Engineer: The target is methylmalonyl-CoA epimerase: MIKRINHVAIAVSNLDDAASTWEALLGLQMSGREHVASNKVEVGFIPVGESRIELVQPAAPDSPVAKFIEKRGPGIQHLCFEVDDIEAELARLKAAGVRLINEQPVAGAHGYRIAFVHPASTGGVLVELSQPPDPR
The starting design is an antibody Fv: VH: EVQLVQSGAEVKKPGESLKISCKGSGYTSTEPLIGWVRQMPGKGLEWMGIIIIADGATRYSPSFQGQVTISADKSITTAYLQWSSLKASDTAMYYCARILLYARDAGLHWGQGTLVTVSS VL: DIVMTQTPLSSPVTLGQPASISCRSSQSLLRSDGKNRLYWLQQRPGQPPRLLIYEASKRYSGVPDRFSGSGAGTDFTLKISRVEAEDVGVYYCMQSIQQPYTFGGGTKVEIK

The predicted pose of the binder on its target:
């Protein structure tokens, strides 16, 4: 079952400027940042309640986020929902004819298991499903 | 290198309008955050307000709200400070500054200043 | 508004001797990541302000190491270990944790 929005990922050209803008306009502070080598990005985290904003800057020209910005400009790159049973959700979506990028969960950061839903089935929105690691 | 170049000194009479400029260069981003700072003769520094060049969003310090207009032209990376009707008490040095709240090495850069003199 | 209180207002110093400037904020300047939103600026006579110290303690590029910043939360100090003639001017602290951004009242450093 989808439990909540985990995060909204926003593609930005420059993380420091974007974080400054979000703070100056909305009063939301970036609490940390992380380099993600597999996607060639720098990510800034802005907690908002139980959810967060992720500001995502390309770290290299061949980053998927760099390509997104080239084609679409900066903006919302994907939406992530937390789920309690990712295998069950993927099975339900597959049975409903939803186009999946990942038909099986893959490893995400920090022990999360994740899968992406293709934007063709959601009206153009890239959707991530994520399941937190077991408590132990 | 980030550089901020301000328009030249102005001598005006009370009641006249004025628009001064701050042109930036050397930015690595499309969304510079520019502030205006007043320094009255012999006094300290006062933050007047900020603008995001890319979309013109502004925030004024309360004592300057309604007293001046801060605006931008993103096509030339320029911020403006404008008065519709100058007062003698507007005589001051005006600085622009670029502030980057999450900078690693350099989060605050200053223009050279624009002296505005308002006298009868 | 966050009030920034600097002391002293004036600091006459013998050439080659240290100077110390205090800045106290009415609220914590600590950002959620543990960094302090406190700047030290120098304004030499007839010049614009220039950045000396950011994040309370980090020297900006090209600033001599005789300038050092310390403190956290609400209490901050700028020290000049050996005052030189070019250090004459007014020093300001500034906060950027909360709008409106605010400055201290300034401390004039001069050679006696």
């Amino acid at each position: 079952m989808i439990k909540r929005i985990n995060h909204v990922a926003i593609a930005v050209s420059n993380l420091d400027d974007a974080a400054s803008t979000w703070e100056a306009l909305l009063g939301l502070q970036m609490s940390g940042r992380e380099h993600v080598a597999s996607n060639k990005v720098e990510v800034g985290f802005i907690p908002v309640g139980e959810s967060r904003i992720e500001l995502v800057q390309p770290a290299a020209p061949d980053s998927p986020v760099a390509k997104f910005i080239e084609k679409r400009g900066p903006g919302i790159q994907h939406l992530c929902f937390e789920v309690d049973d990712i295998e069950a959700e993927l099975a339900r979506l597959k049975a409903a004819g939803v186009r999946l990028i990942n038909e099986q969960p893959v490893a995400g950061a920090h022990g999360y298991r994740i899968a992406f839903v293709h934007p063709a089935s959601t009206g153009g929105v890239l959707v991530e499903l994520s399941q937190p690691p077991d408590p132990r | 290198e980030v550089q901020l170049v301000q328009s030249g000194a102005e001598v005006k009479k009370p009641g006249e309008s004025l628009k001064i400029s701050c042109k930036g260069s050397g930015y690595t981003s499309t969304e510079p955050l520019i502030g205006w700072v007043r320094q009255m003769p012999g006094k300290g520094l006062e933050w007047m307000g900020i603008i995001i060049i890319a979309d013109g969003a502004t925030r004024y310090s309360p004592s300057f709200q309604g007293q001046v207009t801060i605006s931008a032209d993103k096509s030339i990376t320029t911020a403006y400070l404008q008065w519709s009707s100058l007062k003698a008490s507007d005589t001051a040095m005006y600085y622009c500054a670029r502030i980057l709240l999450y900078a690693r090495d350099a989060g605050l850069h200053w223009g050279q200043g624009t002296l505005v003199t308002v006298s009868s | 508004d966050i009030v920034m209180t600097q002391t002293p207002l004036s600091s006459p110093v013998t050439l080659g001797q240290p100077a110390s400037i205090s800045c106290r904020s009415s609220q914590s300047l600590l950002r959620s990541d543990g960094k302090n939103r406190l700047y030290w600026l120098q304004q030499r006579p007839g010049q614009p302000p220039r950045l000396l110290i950011y994040e309370a303690s980090k020297r900006y590029s090209g600033v001599p190491d005789r300038f050092s910043g310390s403190g956290a939360g609400t209490d901050f100090t700028l020290k000049i270990s050996r005052v030189e003639a070019e250090d004459v001017g007014v020093y300001y602290c500034m906060q950027s944790i909360q709008q409106p951004y605010t400055f201290g009242g300034g401390t004039k450093v001069e050679i006696k």
How does it sit?

Analyst: Every structure here, like every gain, loss or tie, is a computed estimate, not a measurement. H: and L: mark the heavy and light chains, each numbered sequentially; unprefixed residues are the target's.

The heavy chain covers a helix running from D16 to L26. In CDR-H3, H:L100 lies against D16 and D17, H:L101 against S20 and E23, and H:Y102 reaches across to M30. CDR-H2 covers T21 and L25. From CDR-L1, L:R37 forms a salt bridge with E23, and L:S32 hydrogen-bonds to Q29. Each round is compared with the reference, the best design so far.

Engineer: H:L100 rests on D16 and D17. How does H:L100→R change affinity?

Analyst: It probably raises it, and this becomes the reference. Arginine forms a salt bridge with D17, although H:S29 loses its hydrogen bond there. A positive charge likely suits this acidic patch better than leucine does.

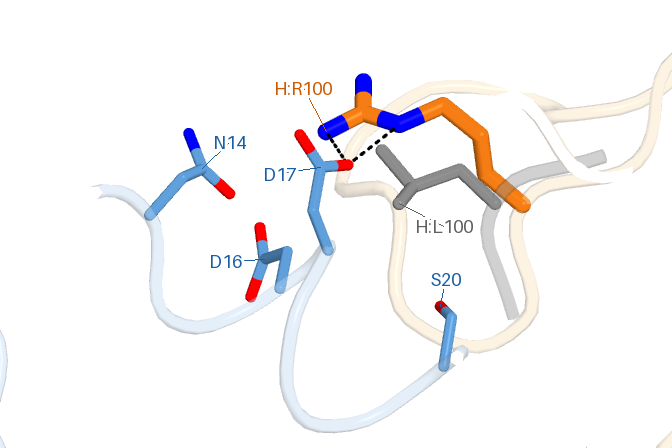
H:L100→R near N14, D16, D17 and S20, with the old side chain gray, the new one orange and target residues blue. The close-ups each come from a single predicted structure, whose polar contacts are dashed; the description keeps to bonds found in a majority of the models.

Engineer: H:Y102 contacts D16, A19, S20, E23 and M30, hydrogen-bonding to S20, E23 and the M30 backbone. True or false: H:Y102→S would outperform the reference.

Analyst: False, it is predicted to underperform badly. No reliable pose emerges; serine is presumably too small to span the surface the ring covers.

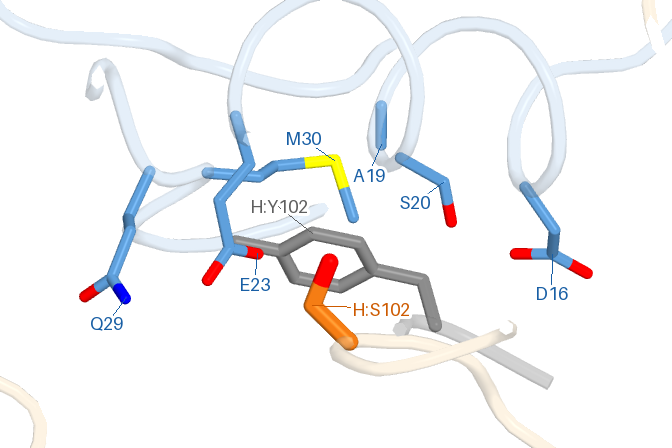
H:Y102→S beside D16, S20, E23 and M30.

Engineer: H:Y102→K + L:D33→F replaces that tyrosine and an aspartate that grazes M30 and S31. Is it likely to strengthen binding?

Analyst: No, it probably weakens it greatly. The binder cannot be placed with confidence. Losing the ring is a plausible cause, but the two mutations cannot be separated.

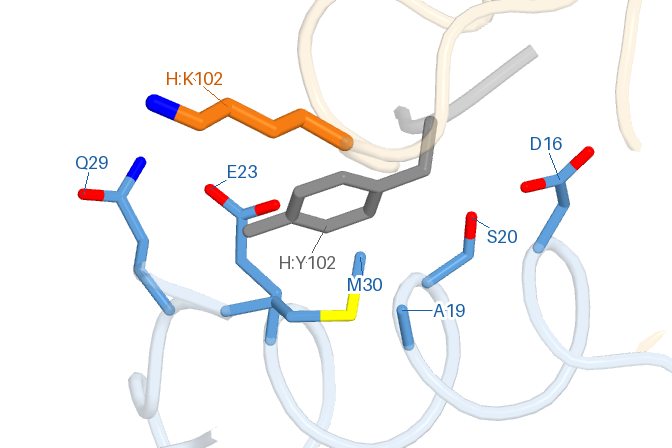
H:Y102→K beside A19, S20, E23 and M30.

Engineer: L:R31 only brushes Q29. Is L:R31→Y expected to enhance or reduce affinity?

Analyst: It is expected to reduce it sharply. There is no dependable pose, and the arginine's faint contact doesn't explain so large a loss.

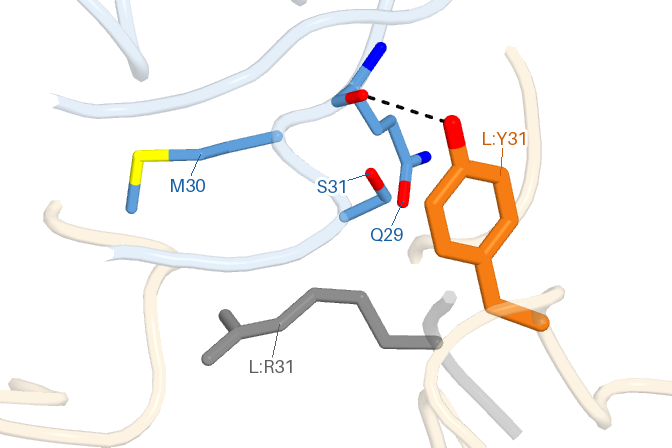
L:R31→Y near Q29, M30 and S31.

Engineer: Back to H:Y102, which spans the helix and M30. How does H:Y102→E change affinity?

Analyst: It probably lowers it a great deal. Placement is again uncertain. Glutamate removes the ring and may also be repelled by D16 and E23.

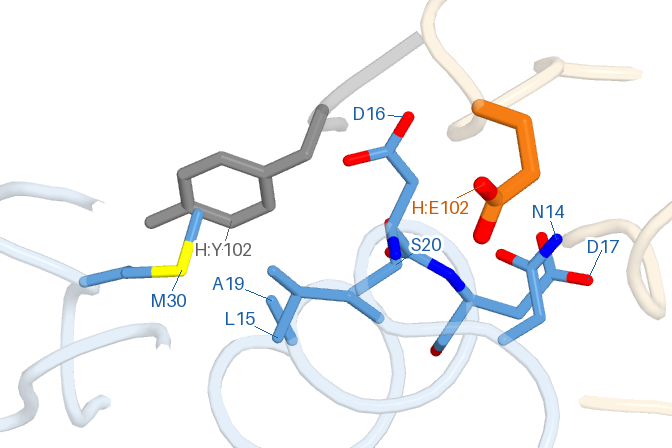
H:Y102→E, laid onto the earlier design's pose, near D16, D17, S20 and M30.

Engineer: L:S32 hydrogen-bonds to Q29 through both backbone and side chain. True or false: L:S32→I would outperform the reference.

Analyst: True, it is predicted to bind better, and it becomes the reference. Isoleucine keeps the backbone bond and nestles against Q29, M30, S31 and P47. That broader packing likely outweighs the lost hydroxyl bond.

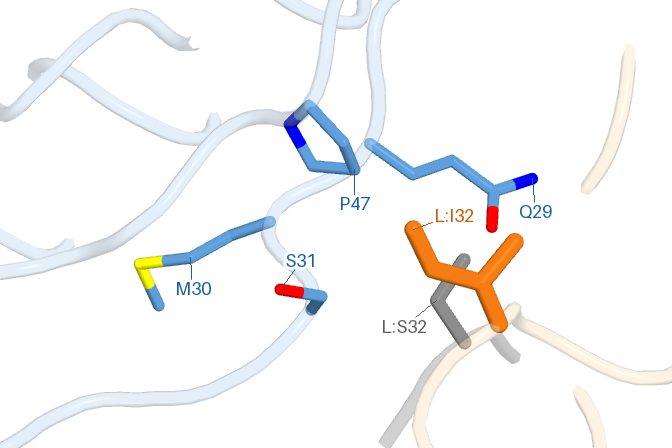
L:S32→I beside Q29, M30, S31 and P47.

Engineer: H:E31→D + L:I32→S shortens a glutamate that skims D17 and removes that isoleucine from its patch. Is the pair expected to strengthen binding?

Analyst: No, it is predicted to weaken it greatly. Aspartate still only skims D17, while serine regains its bond to Q29 but loses the packing. The reversal likely contributes, though the aspartate's share is unknown.

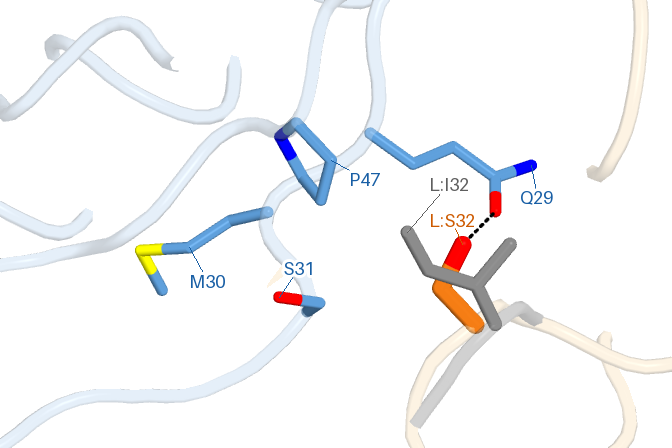
L:I32→S beside Q29, M30, S31 and P47.

Engineer: H:A103 scarcely reaches D16. Should we expect H:A103→G to enhance or reduce affinity?

Analyst: Neither is expected, so the reference stays. Glycine is just as peripheral. Elsewhere, H:R100 gains a hydrogen bond to N14 while H:A57 leaves L25, among shifts that may cancel out.

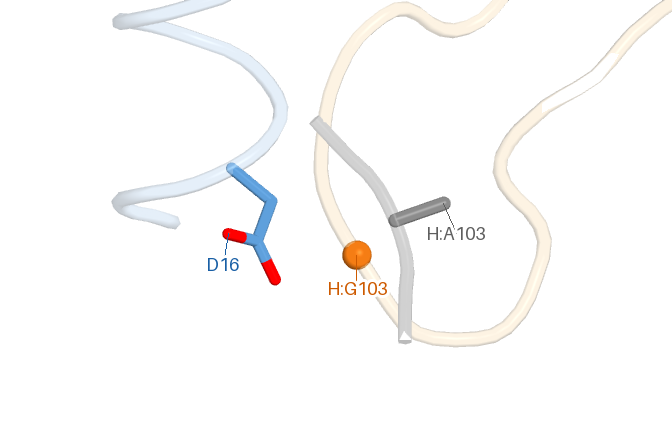
H:A103→G near D16.

Engineer: H:A103→R + L:I32→Y changes that alanine near D16 and the isoleucine on Q29, M30, S31 and P47. What happens to affinity?

Analyst: It probably falls steeply. H:R103 contacts D16 and pairs with D17, but H:R100 loses its own salt bridge there. Tyrosine lies on M30, S31 and G32, without the backbone bond to Q29. Competing arginines or an oversized ring could each be responsible.

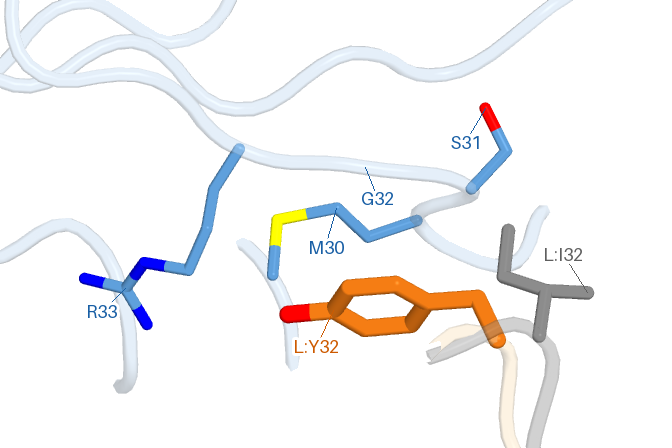
L:I32→Y near M30, S31, G32 and R33, with the old binder laid onto the new pose.

Engineer: H:I50 lightly touches A24, and H:Y102 bridges the helix and M30. True or false: H:I50→M + H:Y102→M would outperform the reference.

Analyst: False, it is predicted to underperform. H:M50 just reaches L25. H:M102 retains D16, A19 and the backbone bond to S20, but loses E23 and M30. That loss may account for the drop, though neither mutation is isolated.

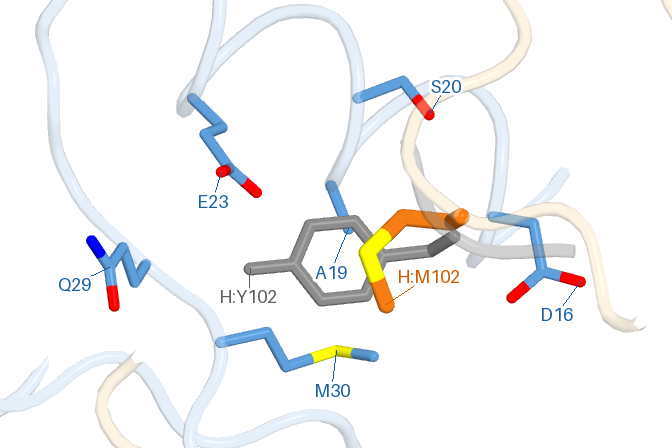
H:Y102→M beside D16, A19, S20, E23 and M30.

Engineer: H:I52 sits against T21 and L25, and H:A103 grazes D16. Is H:I52→L + H:A103→G likely to strengthen binding?

Analyst: Yes, that is the prediction, and both mutations enter the reference. Leucine touches T21 and L25 more lightly, glycine still grazes D16, and H:R100 gains the N14 bond. Since glycine alone ties, the leucine appears to matter, perhaps in combination with it. The contacts don't clearly explain why.

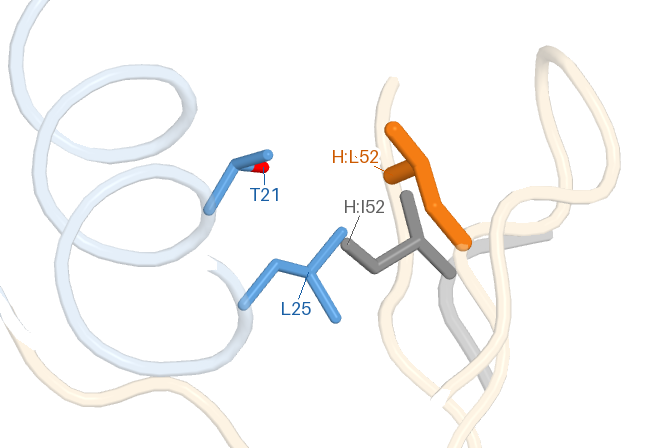
H:I52→L near T21 and L25.

Engineer: L:Y101 makes marginal contact with A24. Is L:Y101→A expected to be enhancing or reducing?

Analyst: It is expected to reduce affinity. Alanine has no lasting target contact, H:L33 leaves S20, and H:I50 settles against A24 and L25. The tyrosine may help position its neighbors.

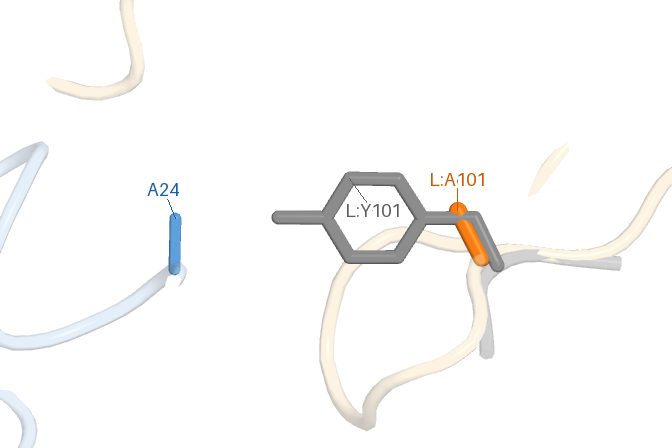
L:Y101→A near A24.

Engineer: L:R37 has a salt bridge with E23. How does L:R37→L change affinity?

Analyst: It probably lowers it. Leucine hardly meets E23 and cannot balance its charge. L:R31 pairs with E23 instead, apparently without making up the loss.

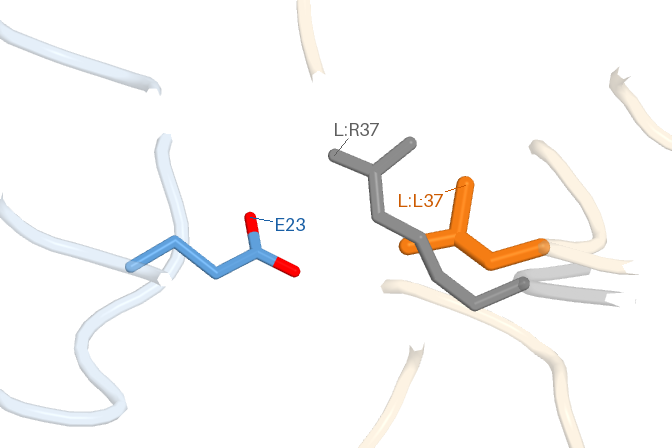
L:R37→L near E23.

Engineer: H:E31 now lies against D17. True or false: H:E31→R would outperform the reference.

Analyst: False, the two are predicted to tie, and the reference stays. Arginine also lies against D17 but forms no salt bridge, which may be why reversing the charge gains nothing.

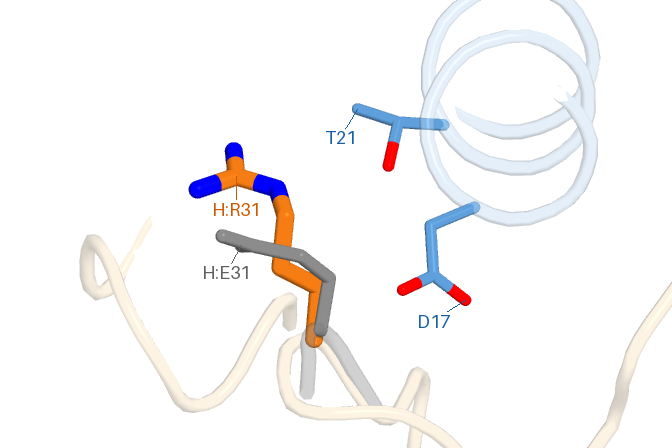
H:E31→R near D17 and T21.

Engineer: L:I97 just brushes Q29. Is L:I97→L likely to strengthen binding?

Analyst: No, it is probably neutral and is not kept. Leucine brushes Q29 too, as suits a conservative swap at the edge. L:R31 gains bonds to E23 and the M30 backbone without evident benefit.

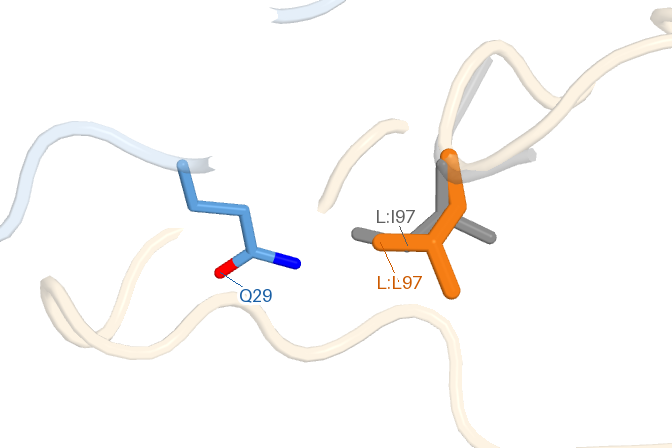
L:I97→L near Q29.

Engineer: H:L101 covers S20, E23 and A24, with a backbone bond to S20. Is H:L101→E expected to enhance or reduce affinity?

Analyst: A large reduction is expected. Glutamate keeps only a faint touch on S20, and its neighbors H:R100 and H:Y102 lose their bonds to N14 and S20, respectively. An acid beside E23 likely adds repulsion while giving up nonpolar packing.

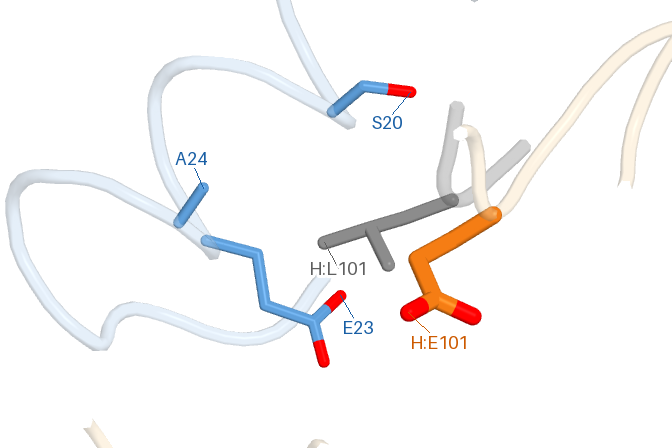
H:L101→E beside S20, E23 and A24.

Engineer: H:R59 rests on L25 and bonds to its backbone, while H:Y102 still spans the helix and M30. How does H:R59→L + H:Y102→R change affinity?

Analyst: It probably lowers it severely. H:L59 only skims A24 and L25. H:R102 keeps D16, M30 and the backbone bond to S20, but loses A19 and E23. Either mutation could contribute, since each removes packing and a hydrogen bond.

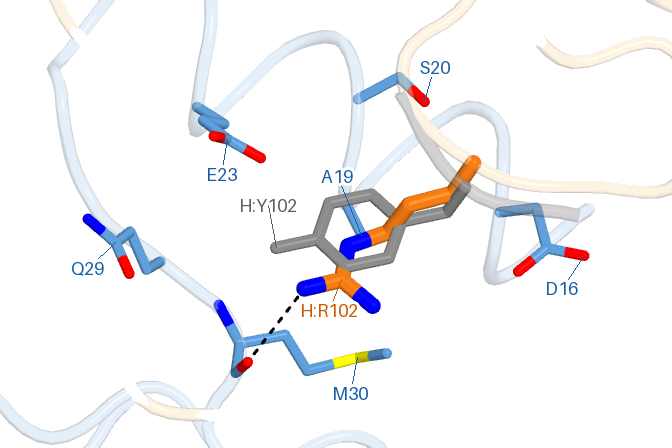
H:Y102→R beside D16, A19, S20, E23 and M30.

Engineer: Which design ranks highest overall?

Analyst: The one carrying H:I52→L + H:L100→R + H:A103→G + L:S32→I: VH: EVQLVQSGAEVKKPGESLKISCKGSGYTSTEPLIGWVRQMPGKGLEWMGIILIADGATRYSPSFQGQVTISADKSITTAYLQWSSLKASDTAMYYCARIRLYGRDAGLHWGQGTLVTVSS VL: DIVMTQTPLSSPVTLGQPASISCRSSQSLLRIDGKNRLYWLQQRPGQPPRLLIYEASKRYSGVPDRFSGSGAGTDFTLKISRVEAEDVGVYYCMQSIQQPYTFGGGTKVEIK
It is predicted to bind far better than the start, with moderate confidence in the modelled interface.

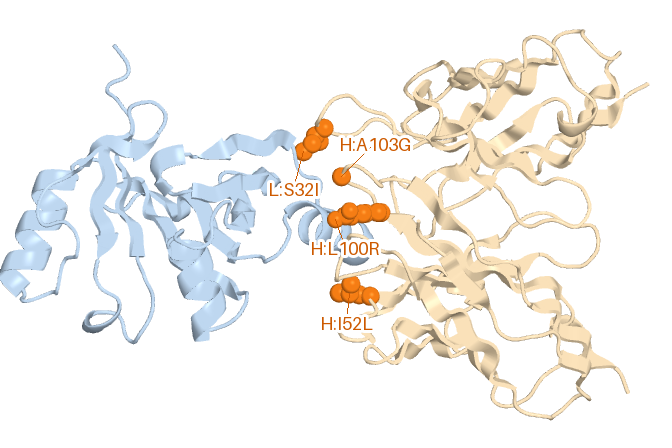
The final complex, with the target pale blue, the binder pale orange and side chains that differ from the start as orange spheres.

Engineer: What does this target want from a binder?

Analyst: The predictions favor a CDR-H3 fitted to the acidic helix: arginine at H:100 for D17 and N14, nonpolar leucine at H:101 over S20, E23 and A24, and tyrosine at H:102, combining broad packing with bonds to E23 and M30. In the light chain, they favor a positive L:R37 opposite E23 and a branched, nonpolar L:I32 on the patch around M30 and P47.

They also favor H:L52 together with H:G103, and keeping L:R31 and L:Y101, although direct contacts say little about why. H:R59 holds L25 but is never tested alone, while H:31 tolerates arginine and L:97 leucine. The changes to avoid are placing acids at H:101 or H:102, giving up the H:102 tyrosine, and removing the charge at L:37.